Interviewer: What surface of the target does this binder cover?

Designer: A patch of strands, helices and loops on a GNAT family N-acetyltransferase from Actinomycetes. The 92-residue minibinder meets it mainly through its third and fourth helices and its C-terminal tail. All structures and binding outcomes here are computed predictions, not measurements.

Interviewer: The target sequence is: MASPTIHAAPLADLGALDVHDLYKLRVDVFVHEQDCPYAEIDEVDAAPTTLHYRALYDGGLAGTLRLFPSSAHGGVMHIGRVVTSPQFRGQGVAGRLIEKAIADAGDTPIEIGAQSYLEDWYGRFGFVRCGDEYLDERIPHIPMRREPLQH

The starting binder is: MTKEAREKLVEALSKALRILSKNGFFEKEENQEIKEKLVNLYEGNEEAKMSLKEFQKITESIRESPMFQKNKKKLNKYFATIHEQYYGLTIR

Predicted structure:
Amino acid sequence: MASPTIHAAPLADLGALDVHDLYKLRVDVFVHEQDCPYAEIDEVDAAPTTLHYRALYDGGLAGTLRLFPSSAHGGVMHIGRVVTSPQFRGQGVAGRLIEKAIADAGDTPIEIGAQSYLEDWYGRFGFVRCGDEYLDERIPHIPMRREPLQH
Amino acid sequence: MTKEAREKLVEALSKALRILSKNGFFEKEENQEIKEKLVNLYEGNEEAKMSLKEFQKITESIRESPMFQKNKKKLNKYFATIHEQYYGLTIR
Repeated sequence: MASPTIHAAPLADLGALDVHDLYKLRVDVFVHEQDCPYAEIDEVDAAPTTLHYRALYDGGLAGTLRLFPSSAHGGVMHIGRVVTSPQFRGQGVAGRLIEKAIADAGDTPIEIGAQSYLEDWYGRFGFVRCGDEYLDERIPHIPMRREPLQH
Repeated sequence: MTKEAREKLVEALSKALRILSKNGFFEKEENQEIKEKLVNLYEGNEEAKMSLKEFQKITESIRESPMFQKNKKKLNKYFATIHEQYYGLTIR
């Protein structure tokens, strides 16, 4: 499979059908597939400082994530809402999305909340555990932070 | 799923099943259903499915087992591979 085309934009810059596709994917995976009844669409999505990433193969949305400023830590970004369409799993889509978000963040650190068994996976991108393990929906998670590389 | 992704998934499942079997995890009756579910995923009919929620319940049960801590690094590696190849990696 060829590499996906990755677009990044604020929500307001997306067309209505692009927003539909992004939100449908999110809801199909988190709510329907994973039975996680959260408020999947929130005020972070609408903020002009939030970038929505879409990995596209010919005619299809393969995955998405959002990159947004931390409310708790000035000068730090967060990645969240990472999801891959079932049709495109096992093809490295999430990794490509994360790499693009890292490039766009530049000299800004990034934080995530990772399932504990994914620590080494996120380590490949330079994320390092930065706090104690905690439970989220009974699943062990760790906070992780990526510092930008020196030039 | 690509053939390469399925090969990686099968390898990770095989290694996880071997560790669990070697350490007596499947000798308990309550864990036989977990064995069946992991074996079904390993055998990999395209219509066979395991939700992420179900997988996470399985990993939770394994983490509560006395054998987990001495096998933590290897098991987490295989869980991460399964998550990457079968579930596509998700962060809320």

What happens with glycine in place of the binder's Ala80 and serine in place of its Arg92?

Designer: That mutant is less likely to bind, by the model. Arg92 ends the tail, lying against the target's Phe30 and Tyr38 and forming a salt bridge with its Glu40. Serine keeps only the backbone hydrogen bonds to target Arg81. Glycine may also loosen the fourth helix, so either substitution could contribute.

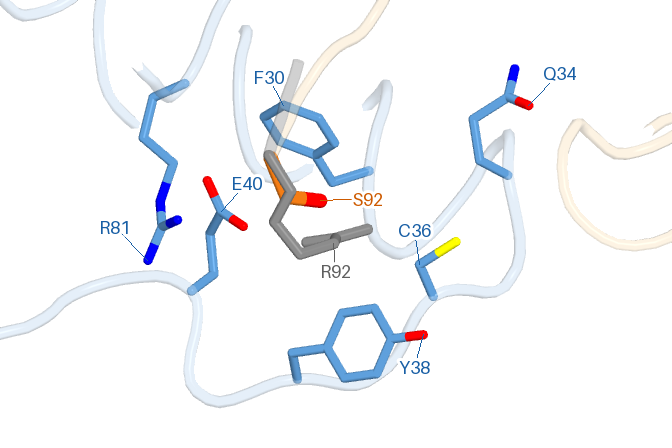
Serine (orange) in place of Arg92 (gray), with target residues including Phe30, Tyr38 and Glu40 in blue. Throughout, dashed lines are the polar contacts of just the one model drawn; the description keeps to bonds found in a majority of the models.

Interviewer: And glutamate in place of Tyr87, with tyrosine in place of Ile91?

Designer: Binding becomes far less likely, by the model. Originally, Tyr87 makes a backbone hydrogen bond to target Arg89, and Ile91 nestles against target Val82 and Tyr122. The mutant cannot be placed reliably, so there are no new contacts to explain the result.

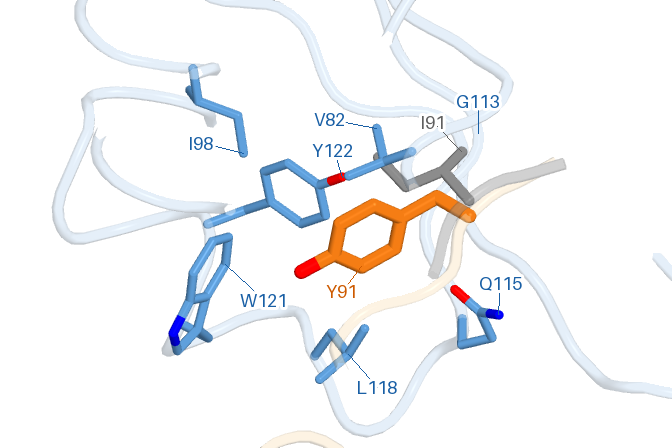
Tyrosine in place of Ile91, near target Val82, Gln115 and Tyr122.

Interviewer: What about leucine in place of Lys57?

Designer: By the model, this mutant is more likely to bind, and it becomes the running best. The lysine, on the third helix, has no consistent partner. Leucine rests against the target's Arg138 and Ile139, probably covering their nonpolar portions while removing a positive charge near the arginine.

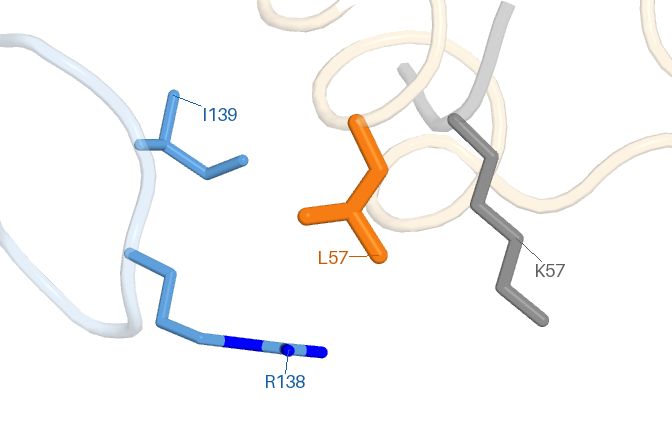
Leucine in place of Lys57, beside target Arg138 and Ile139.

Interviewer: Keeping Leu57, what does tyrosine in place of Phe55 do?

Designer: It makes predicted binding much less likely. Either ring reaches from the third helix to target Tyr117, but binder Arg63 now loses target Pro140, and binder Gly88 loses its hydrogen bond to target Thr84. Accommodating the extra hydroxyl may shift the binder.

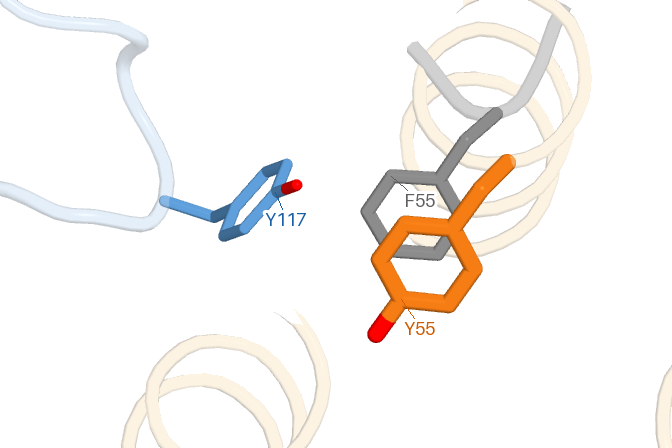
Tyrosine in place of Phe55, beside target Tyr117.

Interviewer: How does aspartate in place of Thr90 fare?

Designer: The model rates it less likely to bind. This tail threonine touches the target's Phe30 and Val83, whereas aspartate keeps only Phe30. A charged group probably suits these nonpolar neighbours poorly.

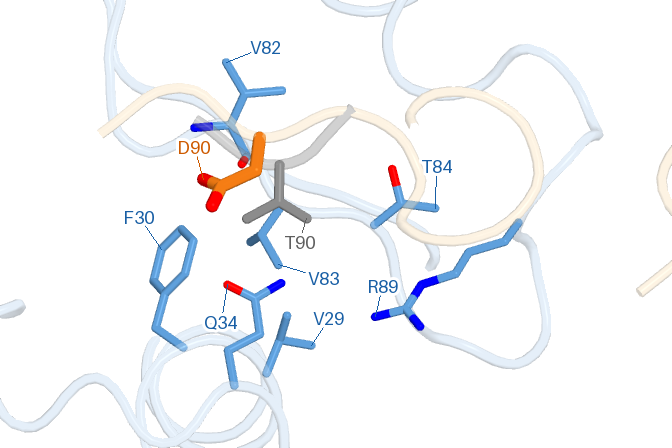
Aspartate in place of Thr90, near target Phe30 and Val83.

Interviewer: And aspartate in place of Glu84?

Designer: Less likely to bind, by the model. In this comparison both fourth-helix residues merely graze the target around Gly90 and Trp121, so the contacts don't explain the difference.

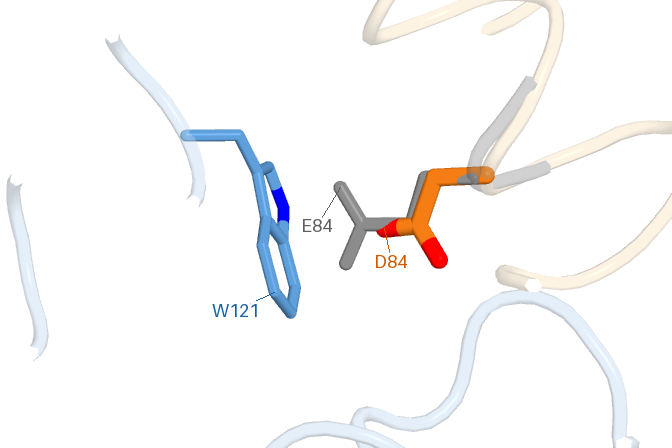
Aspartate in place of Glu84, near target Trp121.

Interviewer: What about glutamate in place of Ile91?

Designer: The model finds it more likely to bind, so Glu91 joins Leu57 in the running best. It preserves isoleucine's backbone pairing with target Arg81 and Val82, extends the packing to target Ile112, Ala114 and Gln115, and hydrogen-bonds to Gln115 and Tyr122 there. Those polar partners probably repay the cost of tucking a carboxylate away from water.

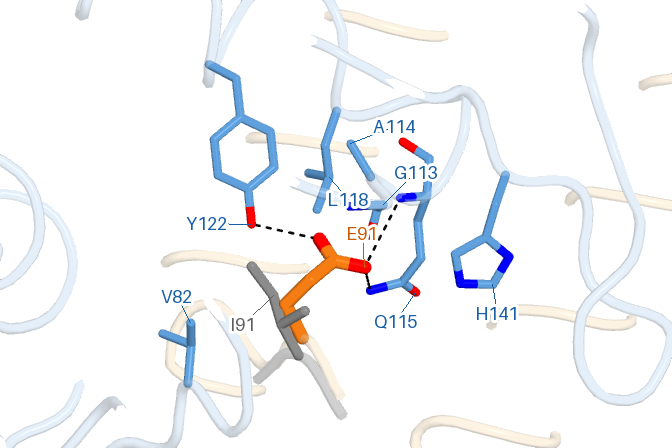
Glutamate in place of Ile91, among target Val82, Ala114, Gln115 and Tyr122.

Interviewer: What follows from glutamine in place of Phe79?

Designer: A mutant far less likely to bind, by the model. This fourth-helix position still touches target Tyr117, but a flexible amide is probably a poor substitute for a broad ring. The binder's N-terminal end also loses contact with target Gly90 and Gln91.

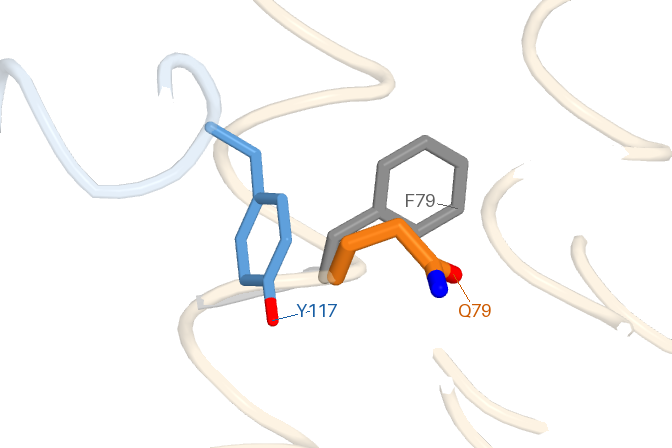
Glutamine in place of Phe79, beside target Tyr117.

Interviewer: Suppose there is serine in place of Thr90 and isoleucine in place of Glu91?

Designer: Predicted binding is less likely. Serine gives up threonine's contacts with target Phe30 and Gln115 for a hydrogen bond to target Gln34. Isoleucine cannot make glutamate's side-chain hydrogen bonds, which fits the earlier comparison at that position, though serine's own effect remains unknown.

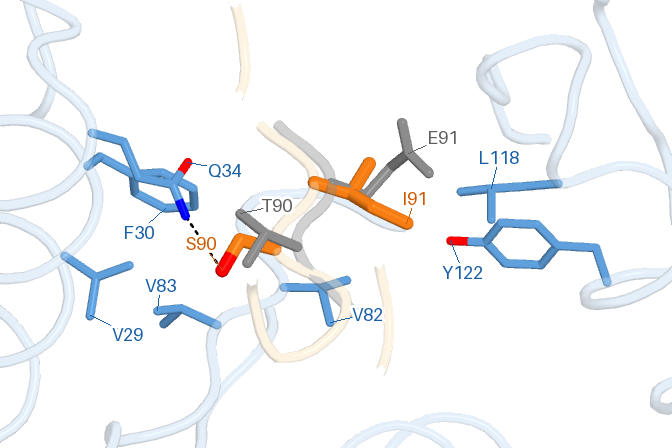
Serine in place of Thr90 and isoleucine in place of Glu91, near target Phe30, Gln34 and Tyr122.

Interviewer: And glutamine in place of Leu52?

Designer: That one is less likely to bind, by the model. Leucine, on the third helix, leans on target Gln34. Glutamine adds hydrogen bonds to that residue and target Gln115, but binder His83 loses its bond to target Tyr117. The new bonds may not cover that loss and the cost of shedding water.

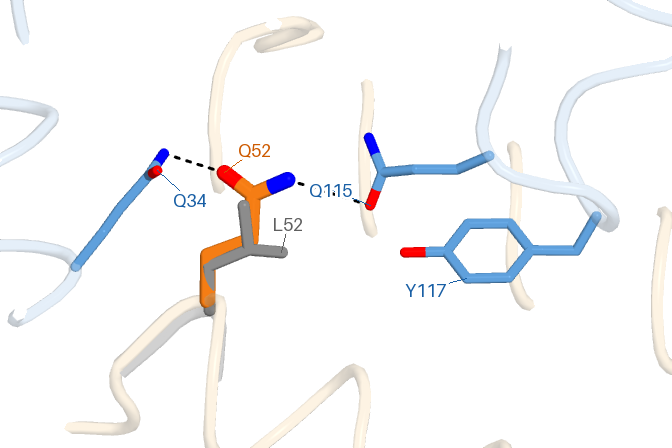
Glutamine in place of Leu52, near target Gln34, Gln115 and Tyr117.

Interviewer: How about methionine in place of Phe55?

Designer: The model makes it far less likely to bind. Phenylalanine presses against target Tyr117, while methionine finds no lasting contact. Together with the tyrosine result, this suggests a preference for an unadorned aromatic ring.

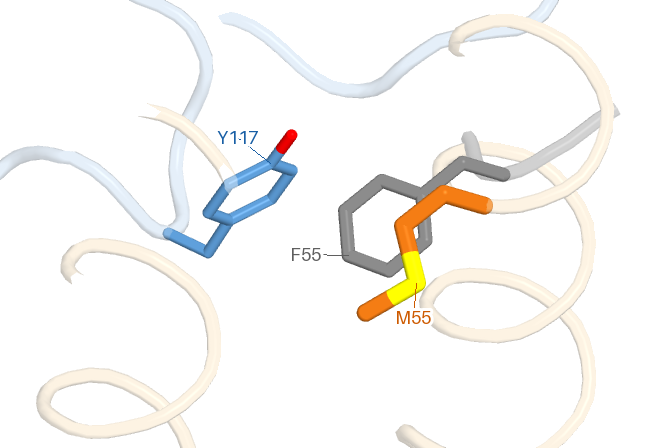
Methionine in place of Phe55, with target Tyr117.

Interviewer: What does phenylalanine in place of His83 do?

Designer: The modelled likelihood of binding falls sharply. Both rings reach from the fourth helix to target Tyr117 and Leu118, but only histidine hydrogen-bonds to the tyrosine. Binder Phe55 also loses touch with it, so histidine's polar ring may help organize this cluster.

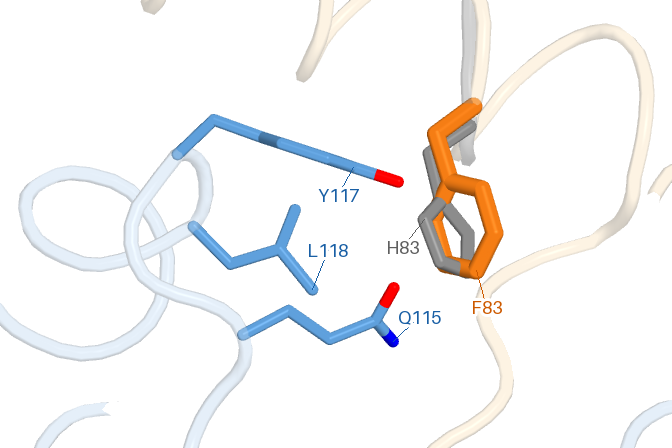
Phenylalanine in place of His83, beside target Tyr117 and Leu118.

Interviewer: And leucine in place of Gly88, with valine in place of Arg92?

Designer: Together they leave the binder much less likely to bind, by the model. Leucine adds contacts where the tail begins, including target Val29 and Pro86, while valine loses arginine's contacts with target Phe30 and Glu40. Binder Glu91 also loses its hydrogen bonds to target Gln115. Either substitution might unsettle the tail.

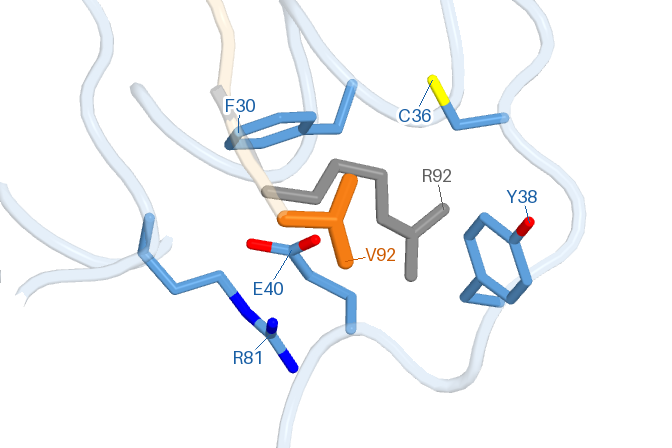
Valine in place of Arg92, near target Phe30, Tyr38 and Glu40.

Interviewer: What about glycine in place of Leu89?

Designer: It is about as likely to bind, by the model, and the running best keeps leucine. That tail side chain sits against target Ala94, Leu118 and Trp121, while glycine only brushes target Val82 and Ala94. The contacts don't explain why so much packing is dispensable.

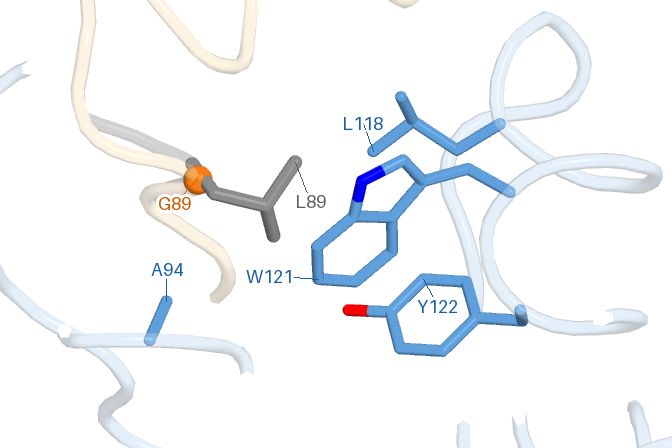
Glycine in place of Leu89, near target Ala94, Leu118 and Trp121.

Interviewer: How do lysine in place of Gln56 and tryptophan in place of Arg92 fare?

Designer: The model judges that mutant far less likely to bind. On the third helix, lysine touches target Gln115 but lacks glutamine's hydrogen bond to it. Tryptophan loses target Tyr38 and turns the salt bridge with target Glu40 into a hydrogen bond. Both could matter, and their effects can't be separated.

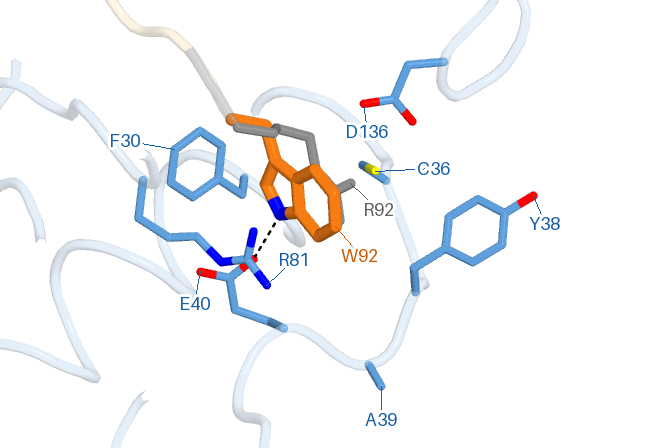
Tryptophan in place of Arg92, near target Phe30, Tyr38, Glu40 and Arg81.

Interviewer: And aspartate in place of Gly88, with tyrosine in place of Leu89?

Designer: Much less likely to bind, by the model. Aspartate puts a side chain against target Thr84 and Arg89, where glycine uses only its backbone. Tyrosine retains leucine's neighbours and hydrogen-bonds to target Trp121, while binder Glu84 loses that partner. Crowding is plausible, from either substitution.

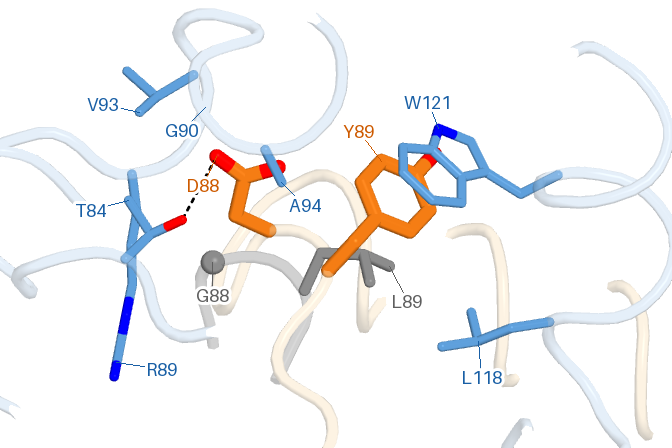
Aspartate in place of Gly88 and tyrosine in place of Leu89, near target Thr84, Arg89 and Trp121.

Interviewer: What does threonine in place of Gly88 do alone?

Designer: It makes binding far less likely, by the model. Threonine adds packing against target Thr84 and Arg89, yet binder Glu91 loses its packing with target Gln115 and its hydrogen bond to target Tyr122. Glycine may permit a backbone turn that seats the tail, which would fit all three mutants that replace it.

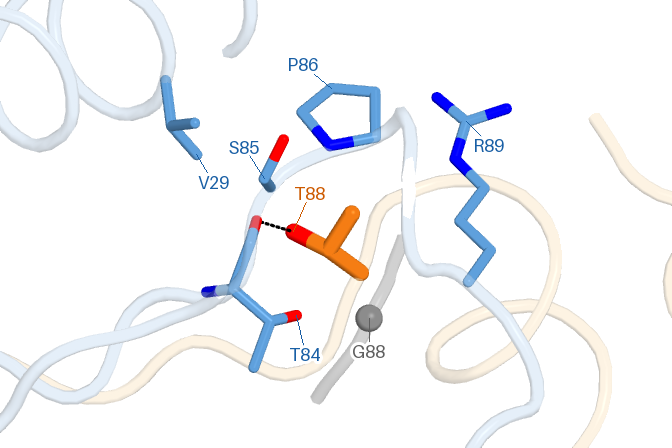
Threonine in place of Gly88, beside target Thr84 and Arg89.

Interviewer: What about valine in place of Glu60, with isoleucine in place of Leu89?

Designer: This mutant is more likely to bind, by the model, and becomes the running best. Valine, on the third helix, keeps glutamate's contact with target Pro140, and isoleucine keeps leucine's three partners. Binder Leu57 regains target Arg138 and Ile139. A snugger nonpolar fit is plausible, but neither substitution can take the credit alone.

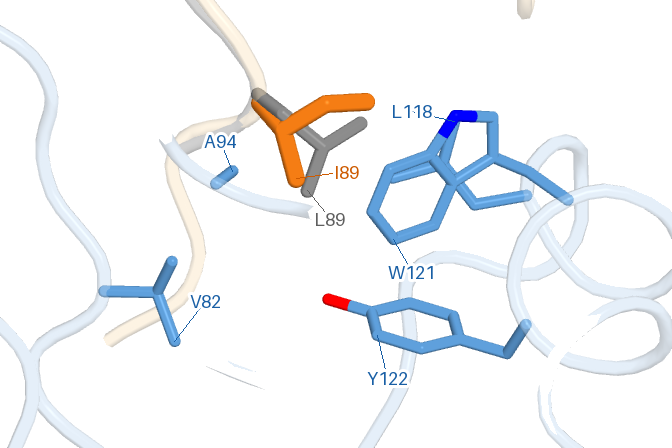
Isoleucine in place of Leu89, near target Ala94, Leu118 and Trp121.

Interviewer: Which design ranks highest overall?

Designer: The one carrying Leu57, Val60, Ile89 and Glu91, which the model finds far more likely to bind than the start. Its sequence is: MTKEAREKLVEALSKALRILSKNGFFEKEENQEIKEKLVNLYEGNEEAKMSLKEFQLITVSIRESPMFQKNKKKLNKYFATIHEQYYGITER

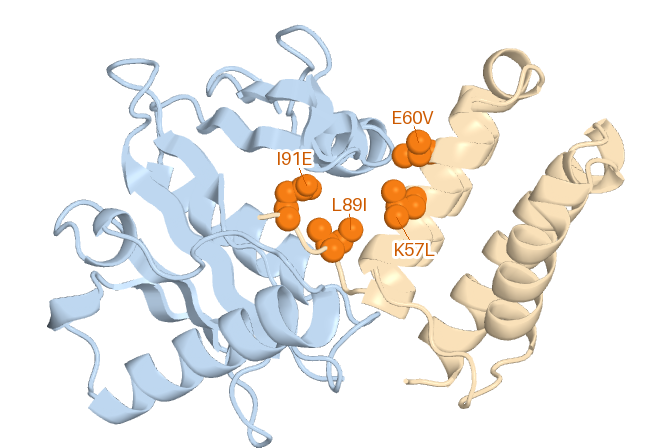
The final complex, with the target pale blue, the binder pale orange and side chains that differ from the start as orange spheres.

Interviewer: So what does this target want from a binder?

Designer: The predictions favor two anchors. One is the binder's Phe55, Phe79 and His83 around target Tyr117: two nonpolar rings and one that can hydrogen-bond. The other is the tail, with Gly88 free of a side chain, Thr90 against target Phe30, Glu91 bonding to target Gln115 and Tyr122, and probably Arg92 against target Phe30 and Tyr38, though that arginine is never changed alone.

They also favor leucines at binder positions 52 and 57, glutamate over aspartate at 84, and Val60 with Ile89 as a pair, although position 89 tolerates glycine. They argue against altering the three rings, adding a side chain at 88 or putting aspartate at 90. Extra contacts are best avoided when they come at the expense of either anchor.